A surface built from short helix side chains gives a binder little to grab. The site here is like that: a run of alanines and a cysteine, bordered by an exposed phenylalanine, an aspartate and an arginine, with a beta strand alongside. A binder has to cover the shallow nonpolar middle while satisfying the charges and backbone groups around it.

The target is a Bifidobacterium response regulator, or possibly one domain of it: MGGNEPETANVIRIGVLDNDPFALDAMCAMIAAMSRDLRIVWSTGSPAVAIEHCHNAHTRPDVLVLDMALGGITGADVCRRIRRRTSEVGIVCVTSYSTDVYRAEAIAAGAQGLLAKE

The starting binder is a nanobody: QVQLVESGGGSVQAGGSLRLSCAASGRTDGIRFMAWFRQAPGKERENVAVILTRTGGTYYAESVKGRFTISRDNAKNTVYLQMNSLKPEDTAVYYCAAYAVDYLGGGDRIWKEYWGQGTQVTVSS

Computed backbone of the complex, before any changes:
Amino acid sequence: MGGNEPETANVIRIGVLDNDPFALDAMCAMIAAMSRDLRIVWSTGSPAVAIEHCHNAHTRPDVLVLDMALGGITGADVCRRIRRRTSEVGIVCVTSYSTDVYRAEAIAAGAQGLLAKE
Amino acid sequence: QVQLVESGGGSVQAGGSLRLSCAASGRTDGIRFMAWFRQAPGKERENVAVILTRTGGTYYAESVKGRFTISRDNAKNTVYLQMNSLKPEDTAVYYCAAYAVDYLGGGDRIWKEYWGQGTQVTVSS
Repeated sequence: MGGNEPETANVIRIGVLDNDPFALDAMCAMIAAMSRDLRIVWSTGSPAVAIEHCHNAHTRPDVLVLDMALGGITGADVCRRIRRRTSEVGIVCVTSYSTDVYRAEAIAAGAQGLLAKE
Repeated sequence: QVQLVESGGGSVQAGGSLRLSCAASGRTDGIRFMAWFRQAPGKERENVAVILTRTGGTYYAESVKGRFTISRDNAKNTVYLQMNSLKPEDTAVYYCAAYAVDYLGGGDRIWKEYWGQGTQVTVSS
């Protein structure tokens, strides 16, 4: 790491979950571009890995950003599984679909919000 | 480890052009995207442009759209920033960043950020 590392005293640690590997890269890039206060600590295409990371204090992020459409499991299901054991992670769901339709489901499952991907 | 070396900065009159280069060396196979950031005196460092290494997708800050182009030469692990129609407001130190995953085994991926030393761009009126 060079000597020009940004000062990051109050870094927000972000984990990212999306089962599409190219969407995952794009989402991570957008998060990194938004603010120097955001640091991606891990990314995964696996809901099970994301849940495990959130339940383990060493890997738990401050915020999990997750896609609502994860193939055989929904983002809401992931939220519910995380919330069975912890409330120490903020959860922001993202979707390519209408946020009005999915917002209530995401909140009921324990997410702090739902955002449109584009 | 990834090392980034920027070059191509300098002084130019408003309306001119510059091309910045960022050469990546070391363990570059894990890099998922690269970006240019800039920091003007008294300002926070801000994103200018991003390029995804696997798809070639690009993203630009609104203030530079249509004037700046990010591109990549995969064979040389080098990213470029072509800056056209430069304005005095573009004066800043420009930094290259690379965002890479380090494989820890068992399929887990941990992210690392790498930064270059910066190169000064000065646009005079």

Every structure and outcome below is computed, with each mutation's effect inferred from how a model rates the predicted interface, and none is measured. Nanobody residues are numbered sequentially along the chain. Mutations are always in the binder, and each variant is compared with its parent, the best design so far.

At the outset, the binder's CDR1 and CDR2 lie against the target's helix, and W111 in CDR3 reaches the strand. Y99 and E113, also in CDR3, join framework residues F37 and W115 around the target's R36.

Under F33->L, T55->N, Y99->L and E113->F, predicted affinity falls steeply. In the parent, F33 covers the target's C28, A29 and A32, and T55 rests on target F22. Y99 hydrogen-bonds to target R36, while E113 forms a salt bridge with it. The replacements lose a flat ring and both polar partners of that arginine. The model cannot place this variant reliably, and no single mutation can be blamed.

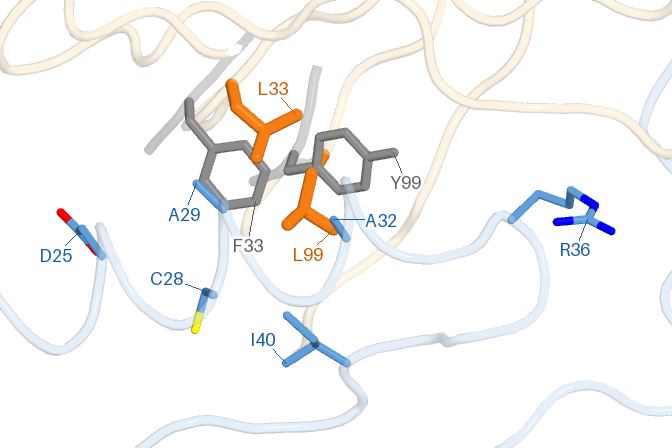
F33->L and Y99->L near target C28, A29, A32 and R36, with old side chains gray, new ones orange and target residues blue. The close-ups each come from a single predicted structure, whose polar contacts are dashed; a bond that most other predictions lack is treated as absent in the text.

From what the model says, F33->I with V50->I likely weakens binding greatly. V50, in CDR2, only grazes target A29 and A33, and the variant has no dependable pose. Both replacements are nonpolar, so shape is the likelier problem: branched isoleucine may cover the helix poorly at 33, or crowd it at 50.

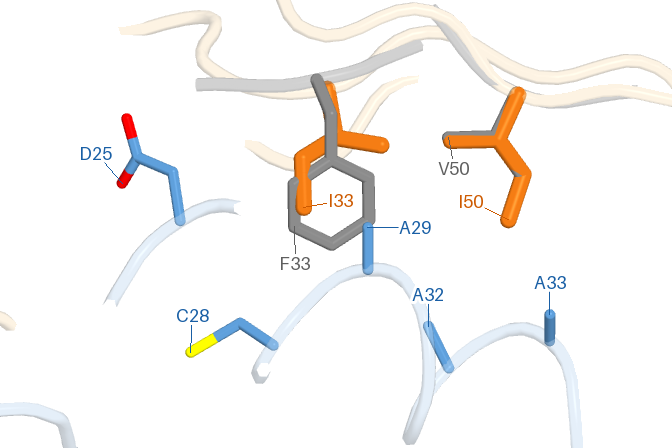
F33->I and V50->I beside target C28, A29, A32 and A33.

Relative to the parent, R32->G, Y59->T, D108->R and Y114->W make a far poorer predicted binder. R32 lies against target D25, Y59 brushes target A26, D108 skims target V49 and H53, and Y114 makes no lasting contact. Glycine removes a positive side chain beside an acid, which could matter, but the variant's placement is too uncertain to tell.

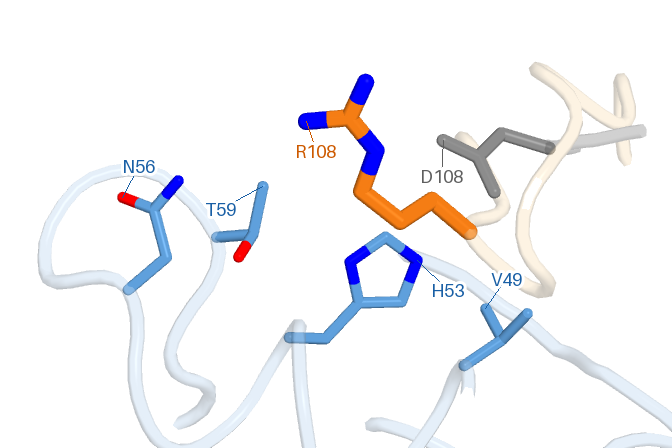
D108->R near target V49 and H53, with the variant laid onto the parent's pose.

The binder with T53->L, G57->I, Y103->D and D108->G is predicted to underperform the parent. Positions 53, 57 and 103 stay clear of the target, while G108 lightly touches its S43, T44 and V49. The binder's R109 gains a backbone hydrogen bond with target S43, but its R54 loses a salt bridge to target D25. That trade does not clearly explain the decline.

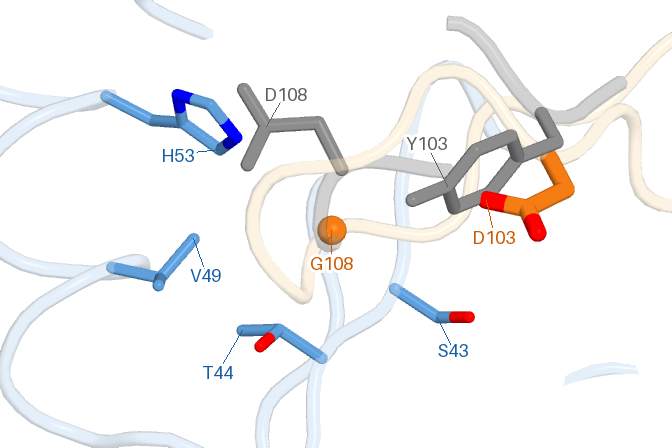
D108->G and Y103->D, shown with target S43, T44, V49 and H53.

For G30->S with D108->A, the prediction is an improvement. Position 30 has no stable contact before or after. Where the aspartate only skimmed target H53, alanine nestles against it, and the binder's R109 again pairs backbones with target S43. A small, uncharged side chain may let CDR3 settle beside the strand, though the serine could also contribute. Both mutations carry forward.

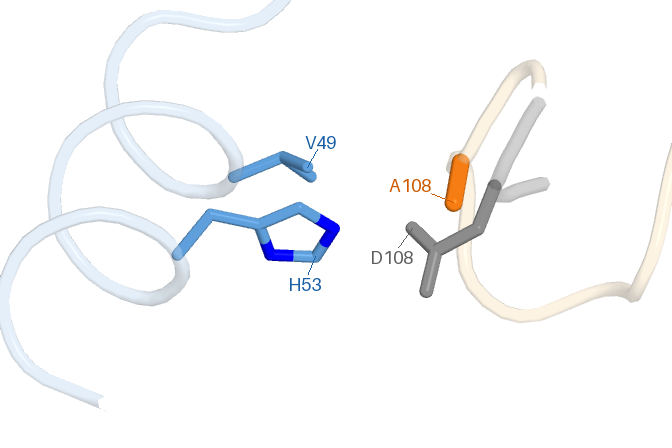
D108->A next to target V49 and H53.

In the L52->A, G106->Y variant, the modelled bond with the target is much weaker than in the parent, and no clear pose emerges. L52 had rested on target A26, and alanine may be too short to reach it. G106 had lightly touched target V49, where a tyrosine could crowd the loop or restrict its bending.

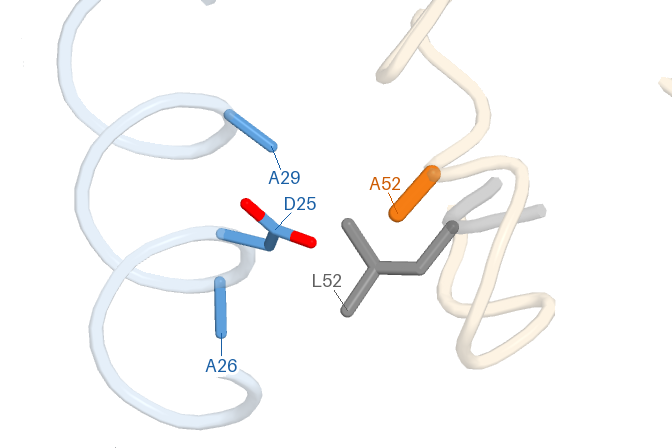
L52->A facing target D25, A26 and A29.

Under F33->V, L52->H, R109->Q and E113->F, computed affinity drops sharply. The model finds no settled arrangement. These changes shrink the cover over the target's helix, put a polar ring by its A26 and remove the acid paired with its R36. R109's bond to target S43 uses backbone atoms, which glutamine could in principle still supply.

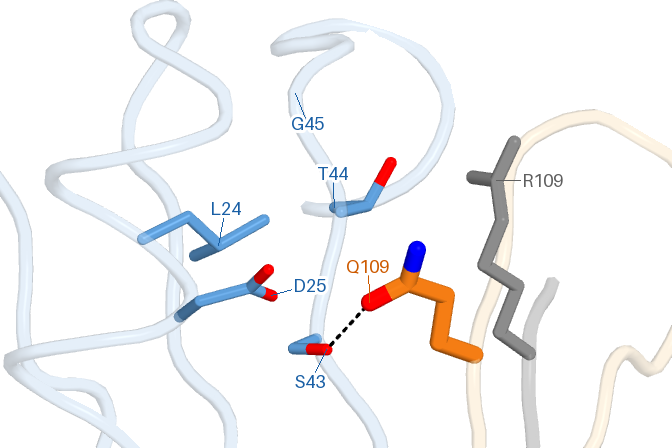
R109->Q near target L24, D25 and S43.

By the model's account, F33->I, Y59->W, Y99->D and G107->Y likely diminish binding severely, leaving the pose unresolved. In this parent, Y59 leans on target M30 and G107 passes close to target T44 and V49, so both sites receive extra bulk. Aspartate at 99 puts a charge where a ring covered target A32. Every variant replacing F33 has fared badly, though always with other mutations present.

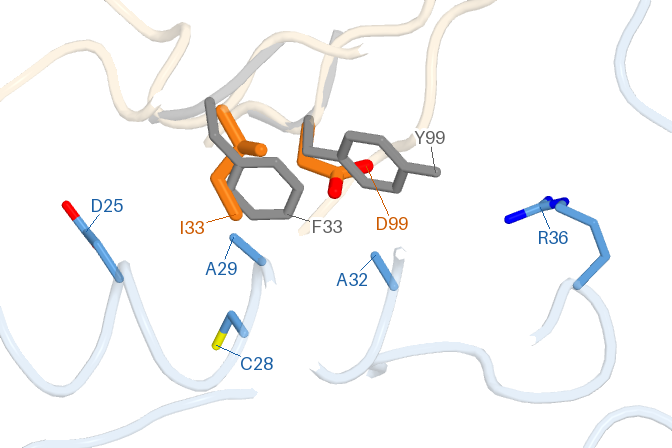
F33->I and Y99->D near target C28, A29, A32 and R36, with the variant laid onto the parent's pose.

Compared with the parent, R54->L, T55->I, Y99->T and G107->A give a much poorer predicted binder. R54 had hydrogen-bonded to the backbone of target P21, lain against F22 and paired with D25. Leucine cannot make those polar bonds, and threonine at 99 lacks the ring that covered target A32. With no trustworthy pose, the cause stays open.

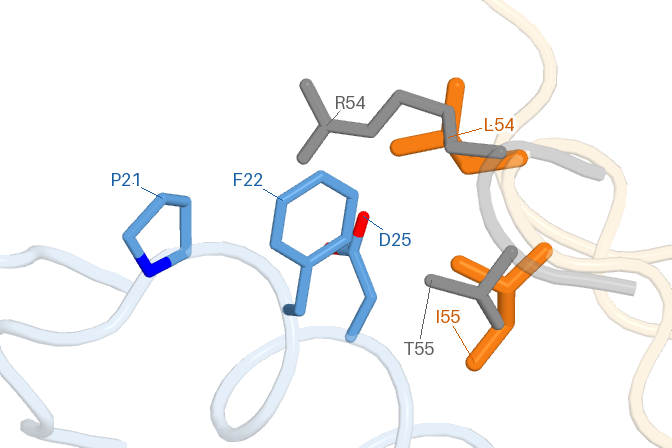
R54->L and T55->I beside target P21, F22 and D25.

The binder with R54->G and Y99->W is expected to outbind the parent. Glycine gives up all of the arginine's contacts, and tryptophan stays on target A32 but loses the hydrogen bond to target R36. The contacts do not explain the gain, although they suggest that those polar bonds are dispensable, and that losing R54's is unlikely by itself to explain the previous result. This variant becomes the parent.

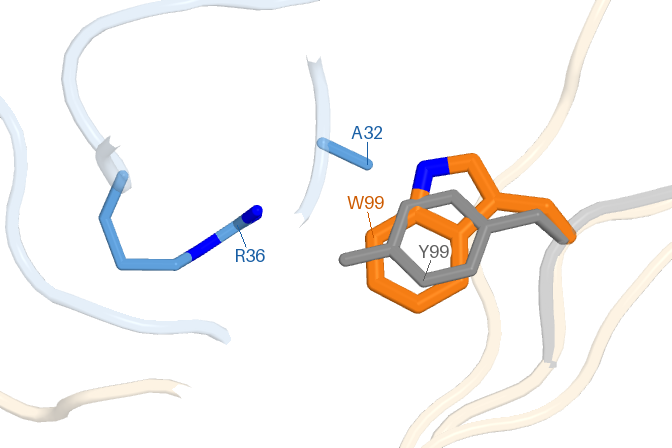
Y99->W between target A32 and R36.

For G107->I with E113->A, the forecast is a large setback. Isoleucine reaches target V49 but loses the backbone hydrogen bond that G107 makes to target T44 in this parent. Alanine ends the salt bridge with target R36, which also loses the binder's F37 and now sits near its R45. Neighboring positive charges without a balancing acid are plausibly costly, as is the lost backbone bond.

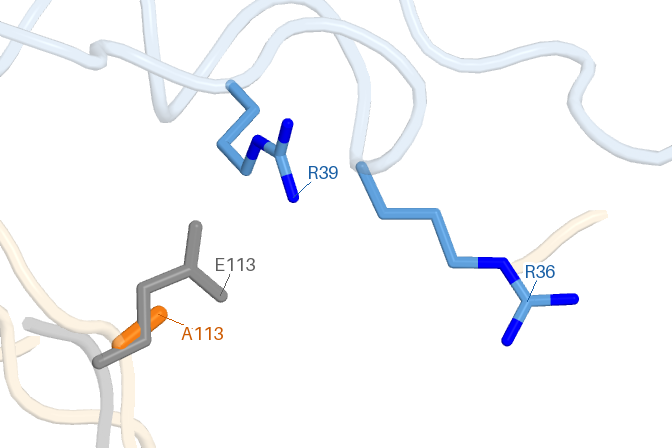
E113->A near target R36 and R39.

In the variant with T53->L, G54->A, W111->P and K112->H, the predicted bond with the target is stronger than in the parent. L53 and H112 make no persistent contact, while A54 gains a hold on target F22. W111 had spread over target C28, I40, W42 and S43, hydrogen-bonding to the serine, whereas proline covers just I40 and V41.

Its neighbors take up the slack: R109 now lies on target L24 and adds a hydrogen bond to S43, and I110 meets target W42. A compact, rigid proline may help the whole loop fit the strand. All four mutations are kept.

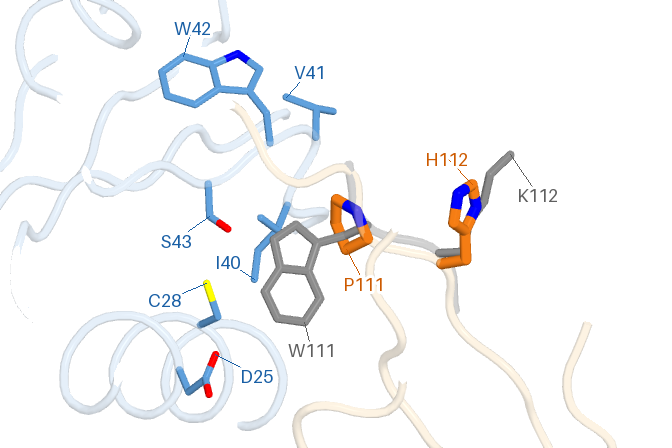
W111->P and K112->H, shown with target C28 and I40 through S43.

Under A108->D and P111->W, which restore two starting residues, modelled affinity moves downward. Each looks good locally. D108 turns alanine's light touches into packing on target V49 and a hydrogen bond to H53, while W111 spans target C28 and I40 through S43 and bonds to the strand. Yet G107 loses its bond to target T44, and R109 loses target L24 and its extra bond to S43. The fit of the whole loop seems to matter more than either residue's own contacts.

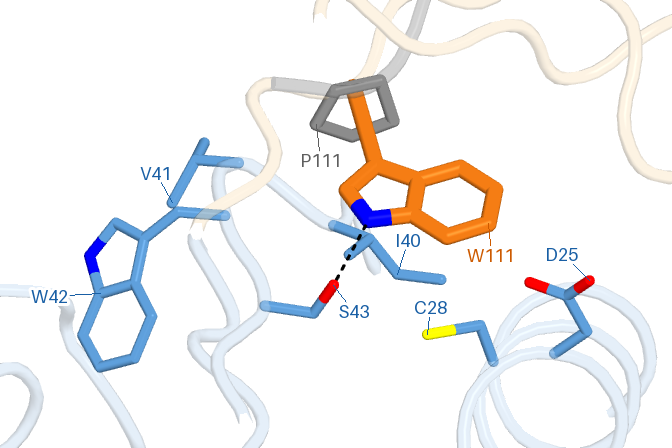
P111->W against target C28 and I40 through S43.

From what the model says, A54->G with W99->Y likely leaves binding about unchanged. Glycine loosens the contact with target F22, tyrosine sits on target C28 and I40 instead of A32, and the binder's I110 slips off target W42. Unless the effects cancel, either small residue serves at 54 and either ring at 99. The parent stays.

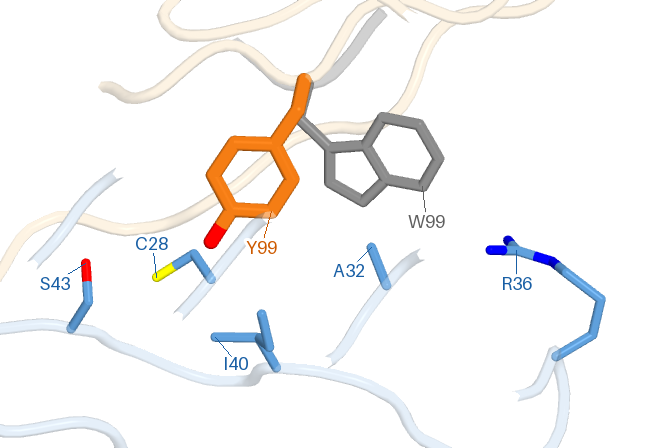
W99->Y among target C28, A32, R36 and I40.

Relative to the parent, L52->F and G107->A make a poorer predicted binder. Phenylalanine extends leucine's contact from target A26 to D25 and A29, and alanine touches target V49 but loses the backbone bond to T44. The whole binder shifts: its F33 leaves target A32, its R45 replaces F37 against target R36, and its E113 loses the salt bridge. Added bulk at either position may push established contacts out of register.

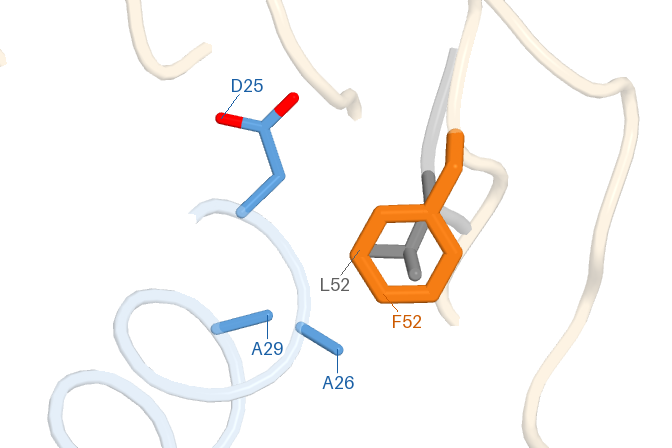
L52->F over target D25, A26 and A29.

The binder with T55->E and R109->L is predicted to fall short of the parent. Glutamate still rests on target F22. Leucine keeps the backbone pairing with target S43 but loses the arginine's other hydrogen bond there, its contact with L24 and the salt bridge it makes to D25 in this parent. The binder's P111 also leaves target V41, and its E113 ends up near the like-charged target E5. Losing arginine's reach and charge is a plausible cause, though it is not tested alone.

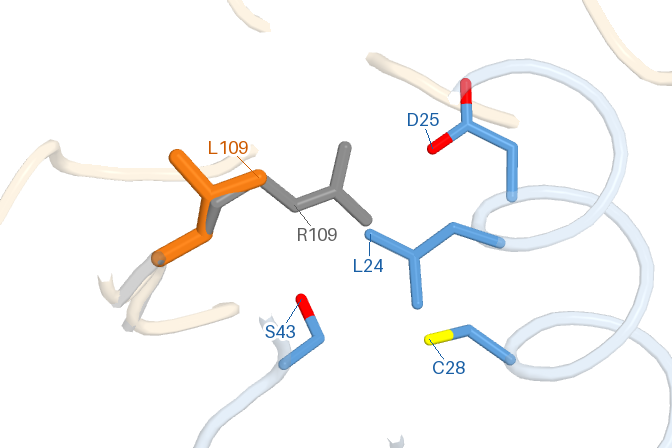
R109->L near target L24, D25 and S43.

The best design overall is the variant that introduced P111. It differs from the start by G30->S, T53->L, R54->A, Y99->W, D108->A, W111->P and K112->H, and is predicted to bind far better, with a confidently modelled interface.

Its sequence is: QVQLVESGGGSVQAGGSLRLSCAASGRTDSIRFMAWFRQAPGKERENVAVILLATGGTYYAESVKGRFTISRDNAKNTVYLQMNSLKPEDTAVYYCAAWAVDYLGGGARIPHEYWGQGTQVTVSS

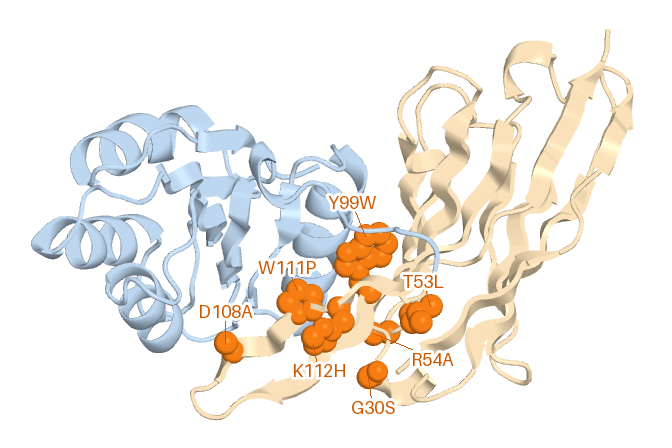
The final complex, with the target pale blue, the binder pale orange and side chains that differ from the start as orange spheres.

So what does this target want? Since mutations always came in groups, the predictions favor patterns more firmly than individual residues. Over the target's helix, they favor a flat F33 on C28, A29 and A32, an aromatic at 99 and a medium-sized nonpolar L52 on A26. A small residue at 54 suffices beside T55 at target F22. They also favor answering the target's charges, with R32 and R109 for its D25, and E113, flanked by F37 and W115, for its R36.

Along the target's strand, the predictions favor a compact CDR3: G107 bonding to T44, a small uncharged residue at 108, R109 paired with S43, I110 on W42 and P111 on I40 and V41. They argue against replacing the rings at 33 and 99 with nonaromatic residues, removing the acid at 113, adding any side chain at 107, or enlarging one residue's footprint at the expense of its neighbors.